# Side-chain replacements in a minibinder against DsrE2

The target is the sulfur carrier protein DsrE2.

Target sequence: MEQKKLAIIATKGSLDWAYPPFILASTAAALGYEVQVFFTFYGLQLLKKKPNLEVTPLGNPGMPMPMGMDKWFPVLGLALPGMQGMMTAMMKQKMKSKGVASIEELRELCQEAEVKMIACQMTVDLFDMPKAEFIDGVEYAGAAAFFEFAGESDICLYI

Starting binder sequence: GAEDEAIRAKLEAILRIALLHEGLGDSRTANGIAEFLRRRTREAFARHPQLRPSVKRRLTRAARASEREFGGDAVRRLGDRFLRWVRAQ

Predicted complex (target, then binder):
Amino acid sequence: MEQKKLAIIATKGSLDWAYPPFILASTAAALGYEVQVFFTFYGLQLLKKKPNLEVTPLGNPGMPMPMGMDKWFPVLGLALPGMQGMMTAMMKQKMKSKGVASIEELRELCQEAEVKMIACQMTVDLFDMPKAEFIDGVEYAGAAAFFEFAGESDICLYI
Amino acid sequence: GAEDEAIRAKLEAILRIALLHEGLGDSRTANGIAEFLRRRTREAFARHPQLRPSVKRRLTRAARASEREFGGDAVRRLGDRFLRWVRAQ
Repeated sequence: MEQKKLAIIATKGSLDWAYPPFILASTAAALGYEVQVFFTFYGLQLLKKKPNLEVTPLGNPGMPMPMGMDKWFPVLGLALPGMQGMMTAMMKQKMKSKGVASIEELRELCQEAEVKMIACQMTVDLFDMPKAEFIDGVEYAGAAAFFEFAGESDICLYI
Repeated sequence: GAEDEAIRAKLEAILRIALLHEGLGDSRTANGIAEFLRRRTREAFARHPQLRPSVKRRLTRAARASEREFGGDAVRRLGDRFLRWVRAQ
């Protein structure tokens, strides 16, 4: 039986969006899928040696607040000075308290499970991102490489 | 060789991913990955019998490390079940 293939496009570099591509890729690889993740636009932040990710500013109303404060704070309350940093710290502490691996750890597990990580070369050039800031083991390619794999994939996800 | 290390590293990664899911309370996913890992380990031993001792050692170390990292009796029990199986291979 032919090996199943999973293609993921990872487009977002905020902490709250960083987990799904790595969790899904690692799980699929552990279940025998051939997996490629194509990182483009702000998703390239996920490939930095020191990602220093923060929660999505202003645009993540689904994040629960302590003590039911989400009932009293409209989405615009997230624009207050210091609020993004506070939400980032709270999310990191919550993930740690629940035993969730760090982004760096999940990413490492993906690479060890042979998940192929592709950085979009056009985005690297567009944002003048130094390749030295990225982890080892990353392939640099354009959109055609995505379609070569994704066109043969059984599951294709845009995240 | 480099191929031998790639085989060991991949089997270790699959085990760590299974134990990660068990630590998060997702036993169904953890057990599904563990079942796949048993198949892949048998295939690796069949194709590369010389790797048996080093793979067994690598997976033992990985299970112990995962116990400390993810914690819990469930992680320990799944790891112990898998290690008993692999030792019989």

Every structure and every verdict on binding here comes from prediction, not measurement.

## L24H

Problem: Binder Leu24, on helix 1, only grazes target Lys98 and Val100. What does histidine do here?

Solution: The modelled interface improves, and L24H becomes the running best. His24 rests against target Gly99 and Val100 and hydrogen-bonds to the Gly99 backbone. A polar ring probably suits this loop's exposed backbone.

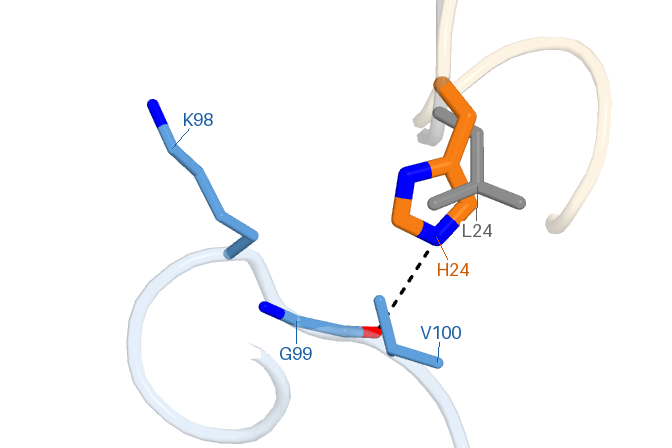
L24H beside target Lys98, Gly99 and Val100, with the old side chain gray, the new one orange and target residues blue. In every panel, a dashed line is a polar contact in that particular model; a bond that most other predictions lack is treated as absent in the text.

## I33L

Problem: Binder Ile33, on helix 2, lies against target Ala30 and Leu31. How does its isomer leucine compare?

Solution: The replacement is computed to be strongly unfavorable. No reliable pose emerges, so contacts cannot explain why, although isoleucine's particular shape may matter.

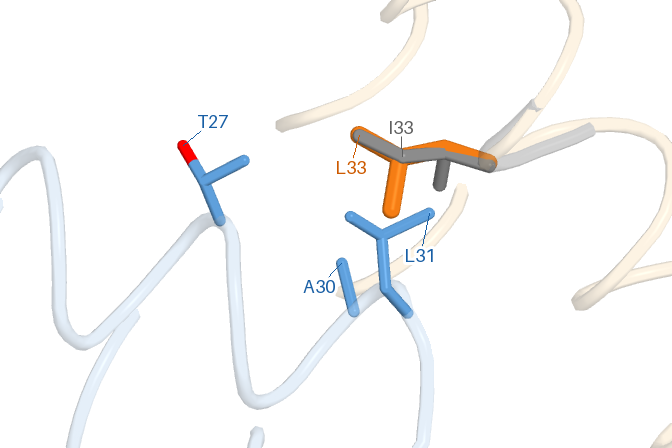
I33L laid onto the earlier design's pose, near target Thr27, Ala30 and Leu31.

## I33Y

Problem: What if tyrosine instead replaces binder Ile33 against target Ala30 and Leu31?

Solution: This mutant is a far poorer predicted binder, and Ile33 stays. Its placement is also uncertain. A large ring with a hydroxyl may fit badly against this nonpolar patch.

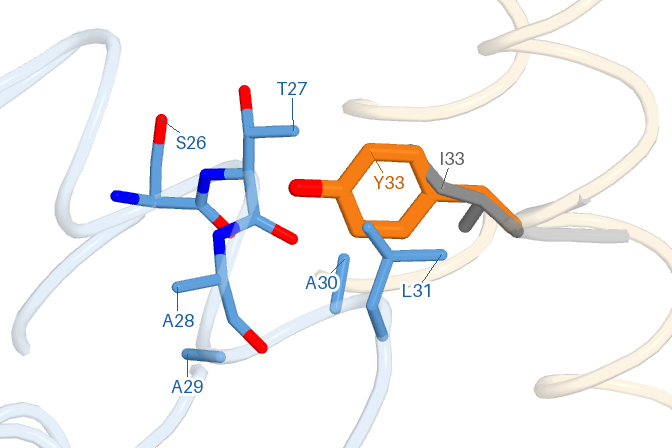
I33Y laid onto the earlier design's pose, alongside target Ser26 through Leu31.

## F36L

Problem: Binder Phe36, on helix 2, covers target Ala30, Leu31 and Gly32. What follows from changing it to leucine?

Solution: The modelled interface deteriorates. Leu36 reaches only target Leu31, so the smaller side chain seems to give up contact and offer nothing in exchange.

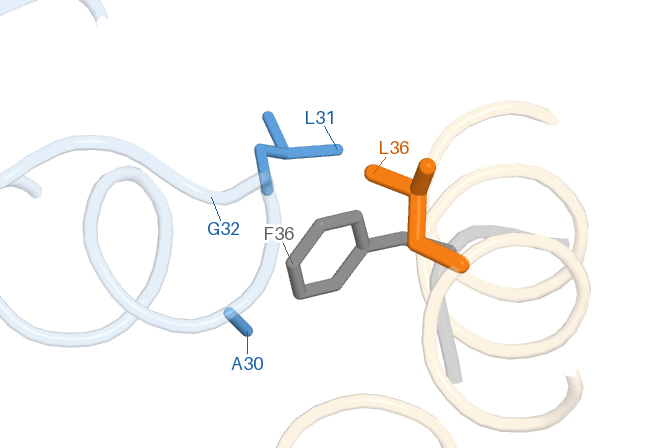
F36L with target Ala30, Leu31 and Gly32.

## H24M

Problem: Binder His24 touches target Gly99 and Val100 and hydrogen-bonds to the Gly99 backbone. How does methionine fare there?

Solution: It gives a poorer predicted binder, so His24 is kept. Met24 meets only target Val100. Like the original leucine, its side chain makes no hydrogen bond to the loop, which may be the cost.

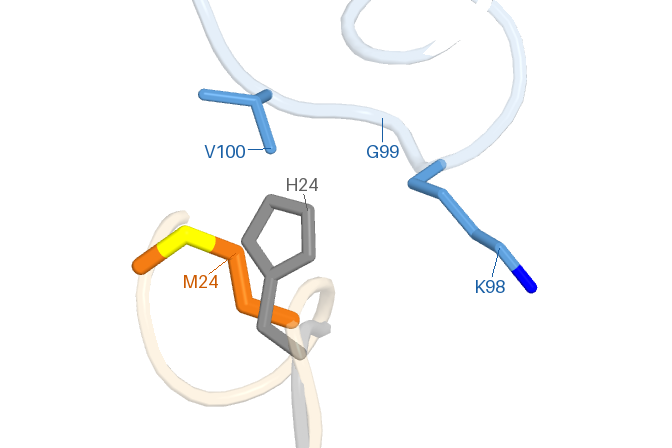
H24M with target Lys98, Gly99 and Val100.

## F36N

Problem: What happens when small, polar asparagine replaces binder Phe36 over target Ala30, Leu31 and Gly32?

Solution: F36N is computed to be favorable and joins L24H in the running best. Asn36 touches target Leu31 and hydrogen-bonds to the Ala30 backbone. That bond, which a leucine side chain cannot make, plausibly outweighs the loss of the ring.

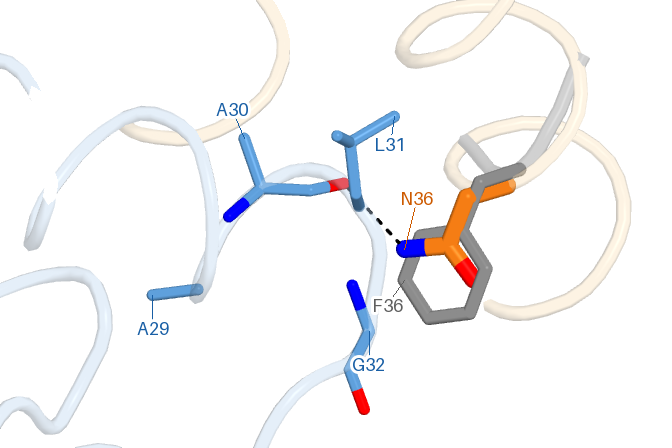
F36N with target Ala29, Ala30, Leu31 and Gly32.

## I17M

Problem: Binder Ile17, on helix 1, nestles among target Ser26, Ala30 and Leu109. What is the effect of methionine?

Solution: The modelled interface deteriorates sharply. Met17 keeps the same neighbors, but binder Lys10 loses touch with target Ala113. The longer, more flexible chain may disturb how the helix sits.

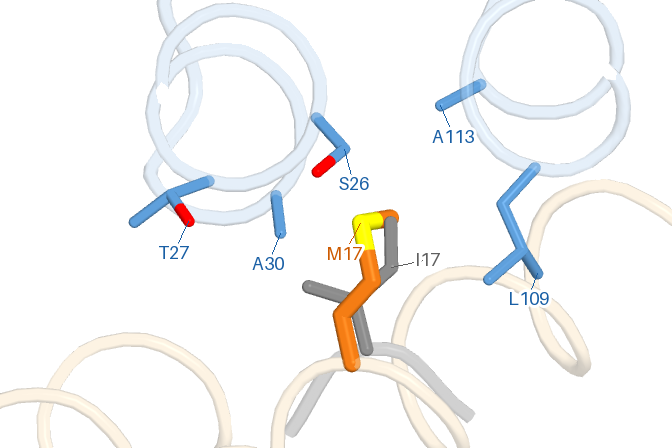
I17M among target Ser26, Ala30, Leu109 and Ala113.

## I14M

Problem: Binder Ile14, a turn earlier on helix 1, contacts target Ala30. How does this position respond to methionine?

Solution: The replacement is computed to be roughly neutral and is not carried forward. Met14 still meets target Ala30, suggesting that either nonpolar chain can supply this contact.

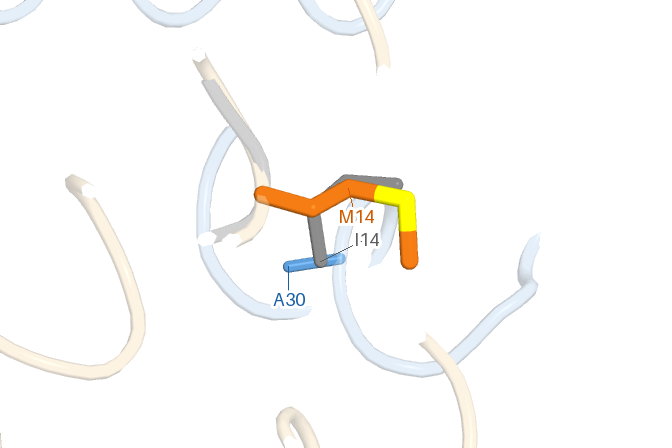
I14M next to target Ala30.

## G32V

Problem: The binder's own Gly32, on helix 2, just brushes target Leu31. What does valine change?

Solution: The result is a poorer predicted binder. Val32 now presses on target Leu31, while binder Asn36 loses its contact with that residue. The added bulk may displace a more useful neighbor.

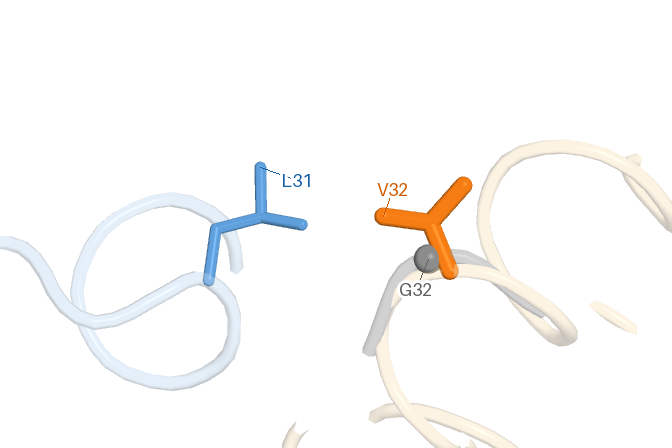
G32V next to target Leu31.

## H21Q

Problem: Binder His21, on helix 1, leans on target Thr27 and hydrogen-bonds to it. What happens with glutamine?

Solution: H21Q is computed to be highly unfavorable. Gln21 retains the hydrogen bond but not the packing, and binder His24 parts from target Val100. The ring's shape appears to matter along with its polarity.

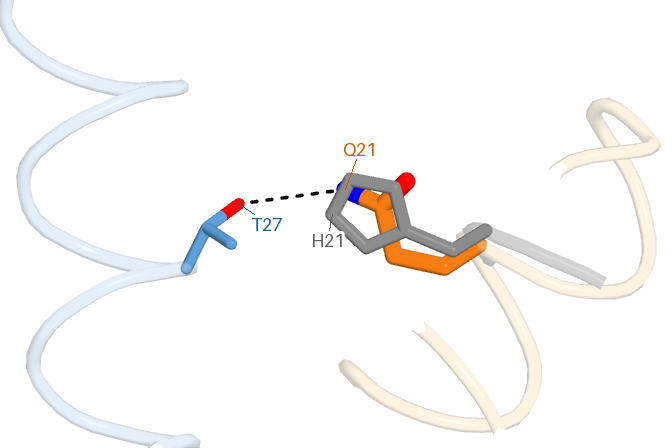
H21Q beside target Thr27.

## I33L again

Problem: Binder Ile33 still contacts target Ala30 and Leu31, now with binder Asn36 nearby. How does leucine fare in this setting?

Solution: Once more it makes a far poorer predicted binder. This time Leu33 is placed against target Ala30 and Leu31, but binder Asn36 loses its Leu31 contact. Taken with I33Y, this suggests a close fit for isoleucine, which branches nearer the backbone than either substitute.

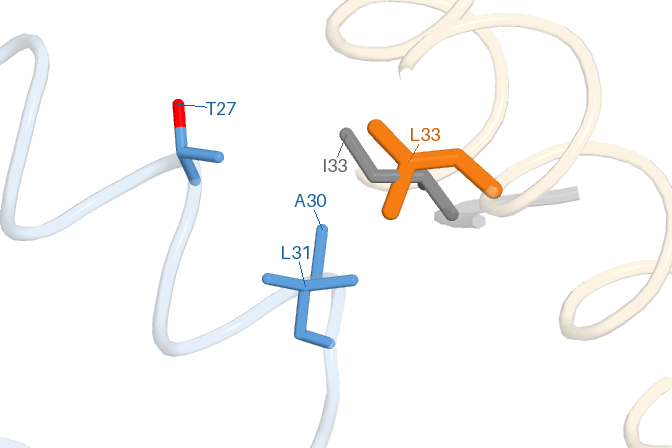
I33L with target Thr27, Ala30 and Leu31.

## A13T

Problem: Binder Ala13, on helix 1, sits against target Glu112 and Ala113. What comes of replacing it with threonine?

Solution: The modelled interface deteriorates greatly. Thr13 keeps those neighbors and adds a hydrogen bond to target Glu112, yet binder Arg16 comes away from target Leu109. Crowding probably costs more than the bond returns.

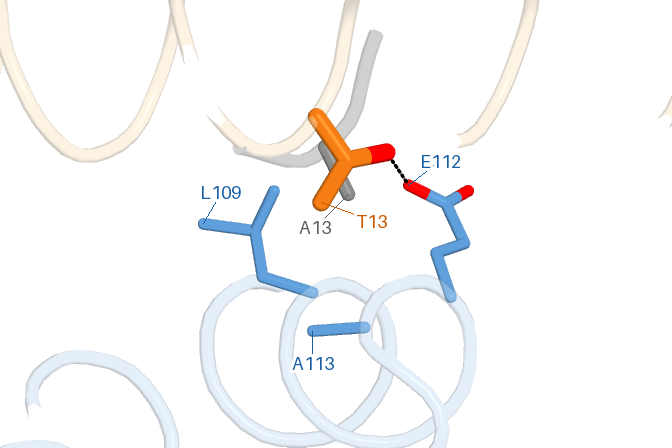
A13T with target Leu109, Glu112 and Ala113.

## E69R

Problem: Binder Glu69, on helix 3, makes glancing contact with target Gly99. What does reversing its charge with arginine do?

Solution: This mutant is a better predicted binder, and E69R enters the running best. Arg69 hydrogen-bonds to the backbone of target Gly99 and forms a salt bridge with target Glu105. Binder Glu69 lies near that acid in the starting design, so the replacement likely turns repulsion into attraction.

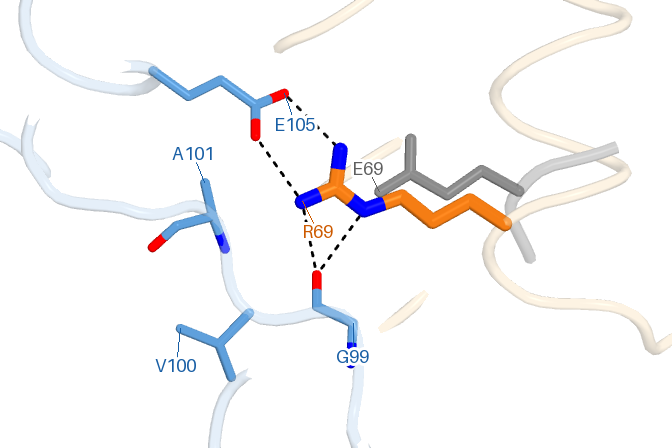
E69R with target Gly99, Val100, Ala101 and Glu105.

## R69Y

Problem: Binder Arg69 engages the target's Gly99 backbone and Glu105 side chain. How does tyrosine compare?

Solution: It is computed to be unfavorable, so Arg69 remains. Tyr69 touches target Gly99 and hydrogen-bonds to its backbone, and binder His24 regains its own bond there, absent in the running best. However, neither binder position 69 nor Arg16 now forms a salt bridge with target Glu105, which points to charge pairing as arginine's advantage.

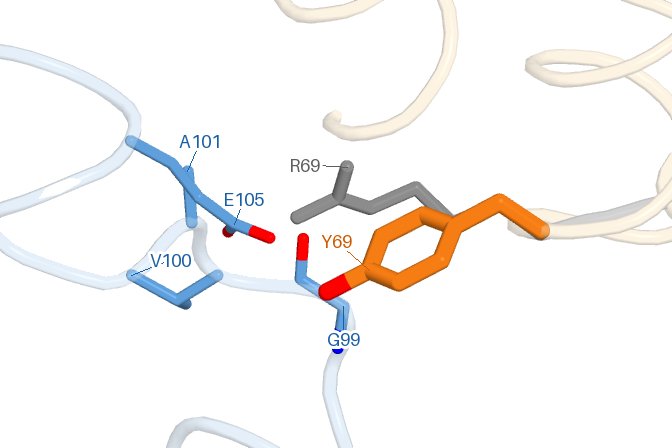
R69Y with target Gly99, Val100, Ala101 and Glu105.

## K10R

Problem: Binder Lys10, on helix 1, runs along target Ala113 and Glu114 and forms a salt bridge with the latter. What does arginine do here?

Solution: The modelled interface is about as good as before, and Lys10 is retained. Arg10 keeps the packing and salt bridge with target Glu114 but leaves target Ala113. The positive charge seems more important than which residue carries it.

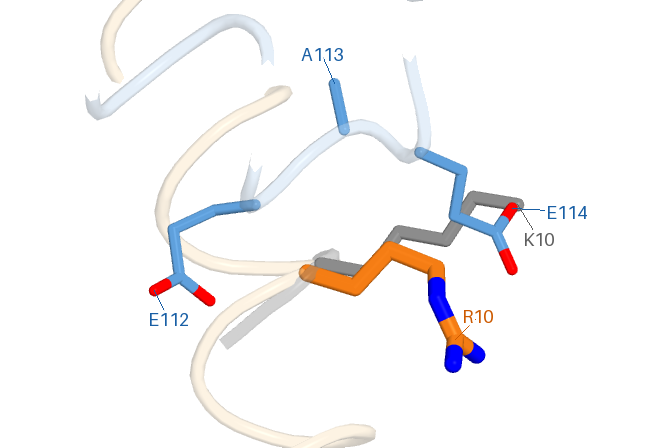
K10R with target Glu112, Ala113 and Glu114.

## The overall best design

The best mutant is L24H+F36N+E69R. It is a far better predicted binder than the start, and its interface is modelled with confidence.

Final binder sequence: GAEDEAIRAKLEAILRIALLHEGHGDSRTANGIAENLRRRTREAFARHPQLRPSVKRRLTRAARASERRFGGDAVRRLGDRFLRWVRAQ

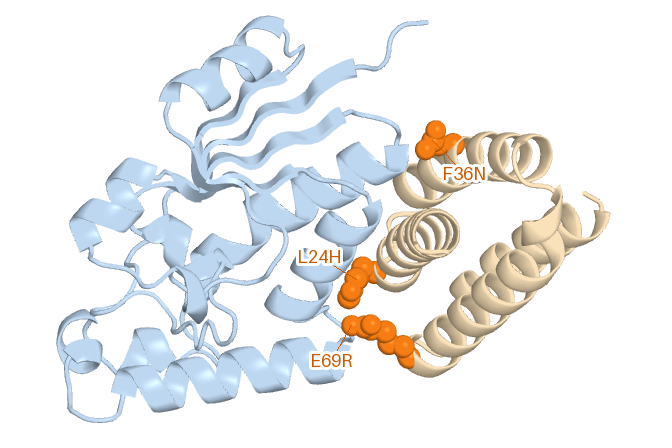
The final complex, with the target pale blue, the binder pale orange and the side chains changed by L24H+F36N+E69R as orange spheres.

## What DsrE2 wants from a binder

At the center, the predictions favor closely fitted nonpolar side chains: binder Ile17 against target Ser26, Ala30 and Leu109, and binder Ile33 against target Ala30 and Leu31. They also favor a small alanine at binder position 13 and a histidine at 21 that both packs and hydrogen-bonds with target Thr27. Binder position 14 accepts isoleucine or methionine.

Around this center, they favor polar groups near the target's backbone: binder Asn36 bonded to target Ala30, and binder Arg69 to target Gly99. Histidine is preferred to leucine or methionine at binder position 24, although in the final model it only rests on target Val100. Binder Leu20 and Phe70 touch target Ala101 and Gly99, respectively, but no replacement tests them. Positive charges are favored opposite the target's acids, with binder Arg16 and Arg69 facing Glu105, and lysine or arginine at binder position 10 facing Glu114.

The predictions disfavor added bulk at binder positions 13 and 32, methionine at 17, glutamine at 21, leucine or tyrosine at 33, leucine at 36, and glutamate or tyrosine at 69. A new contact is worth weighing against whatever its neighbors lose.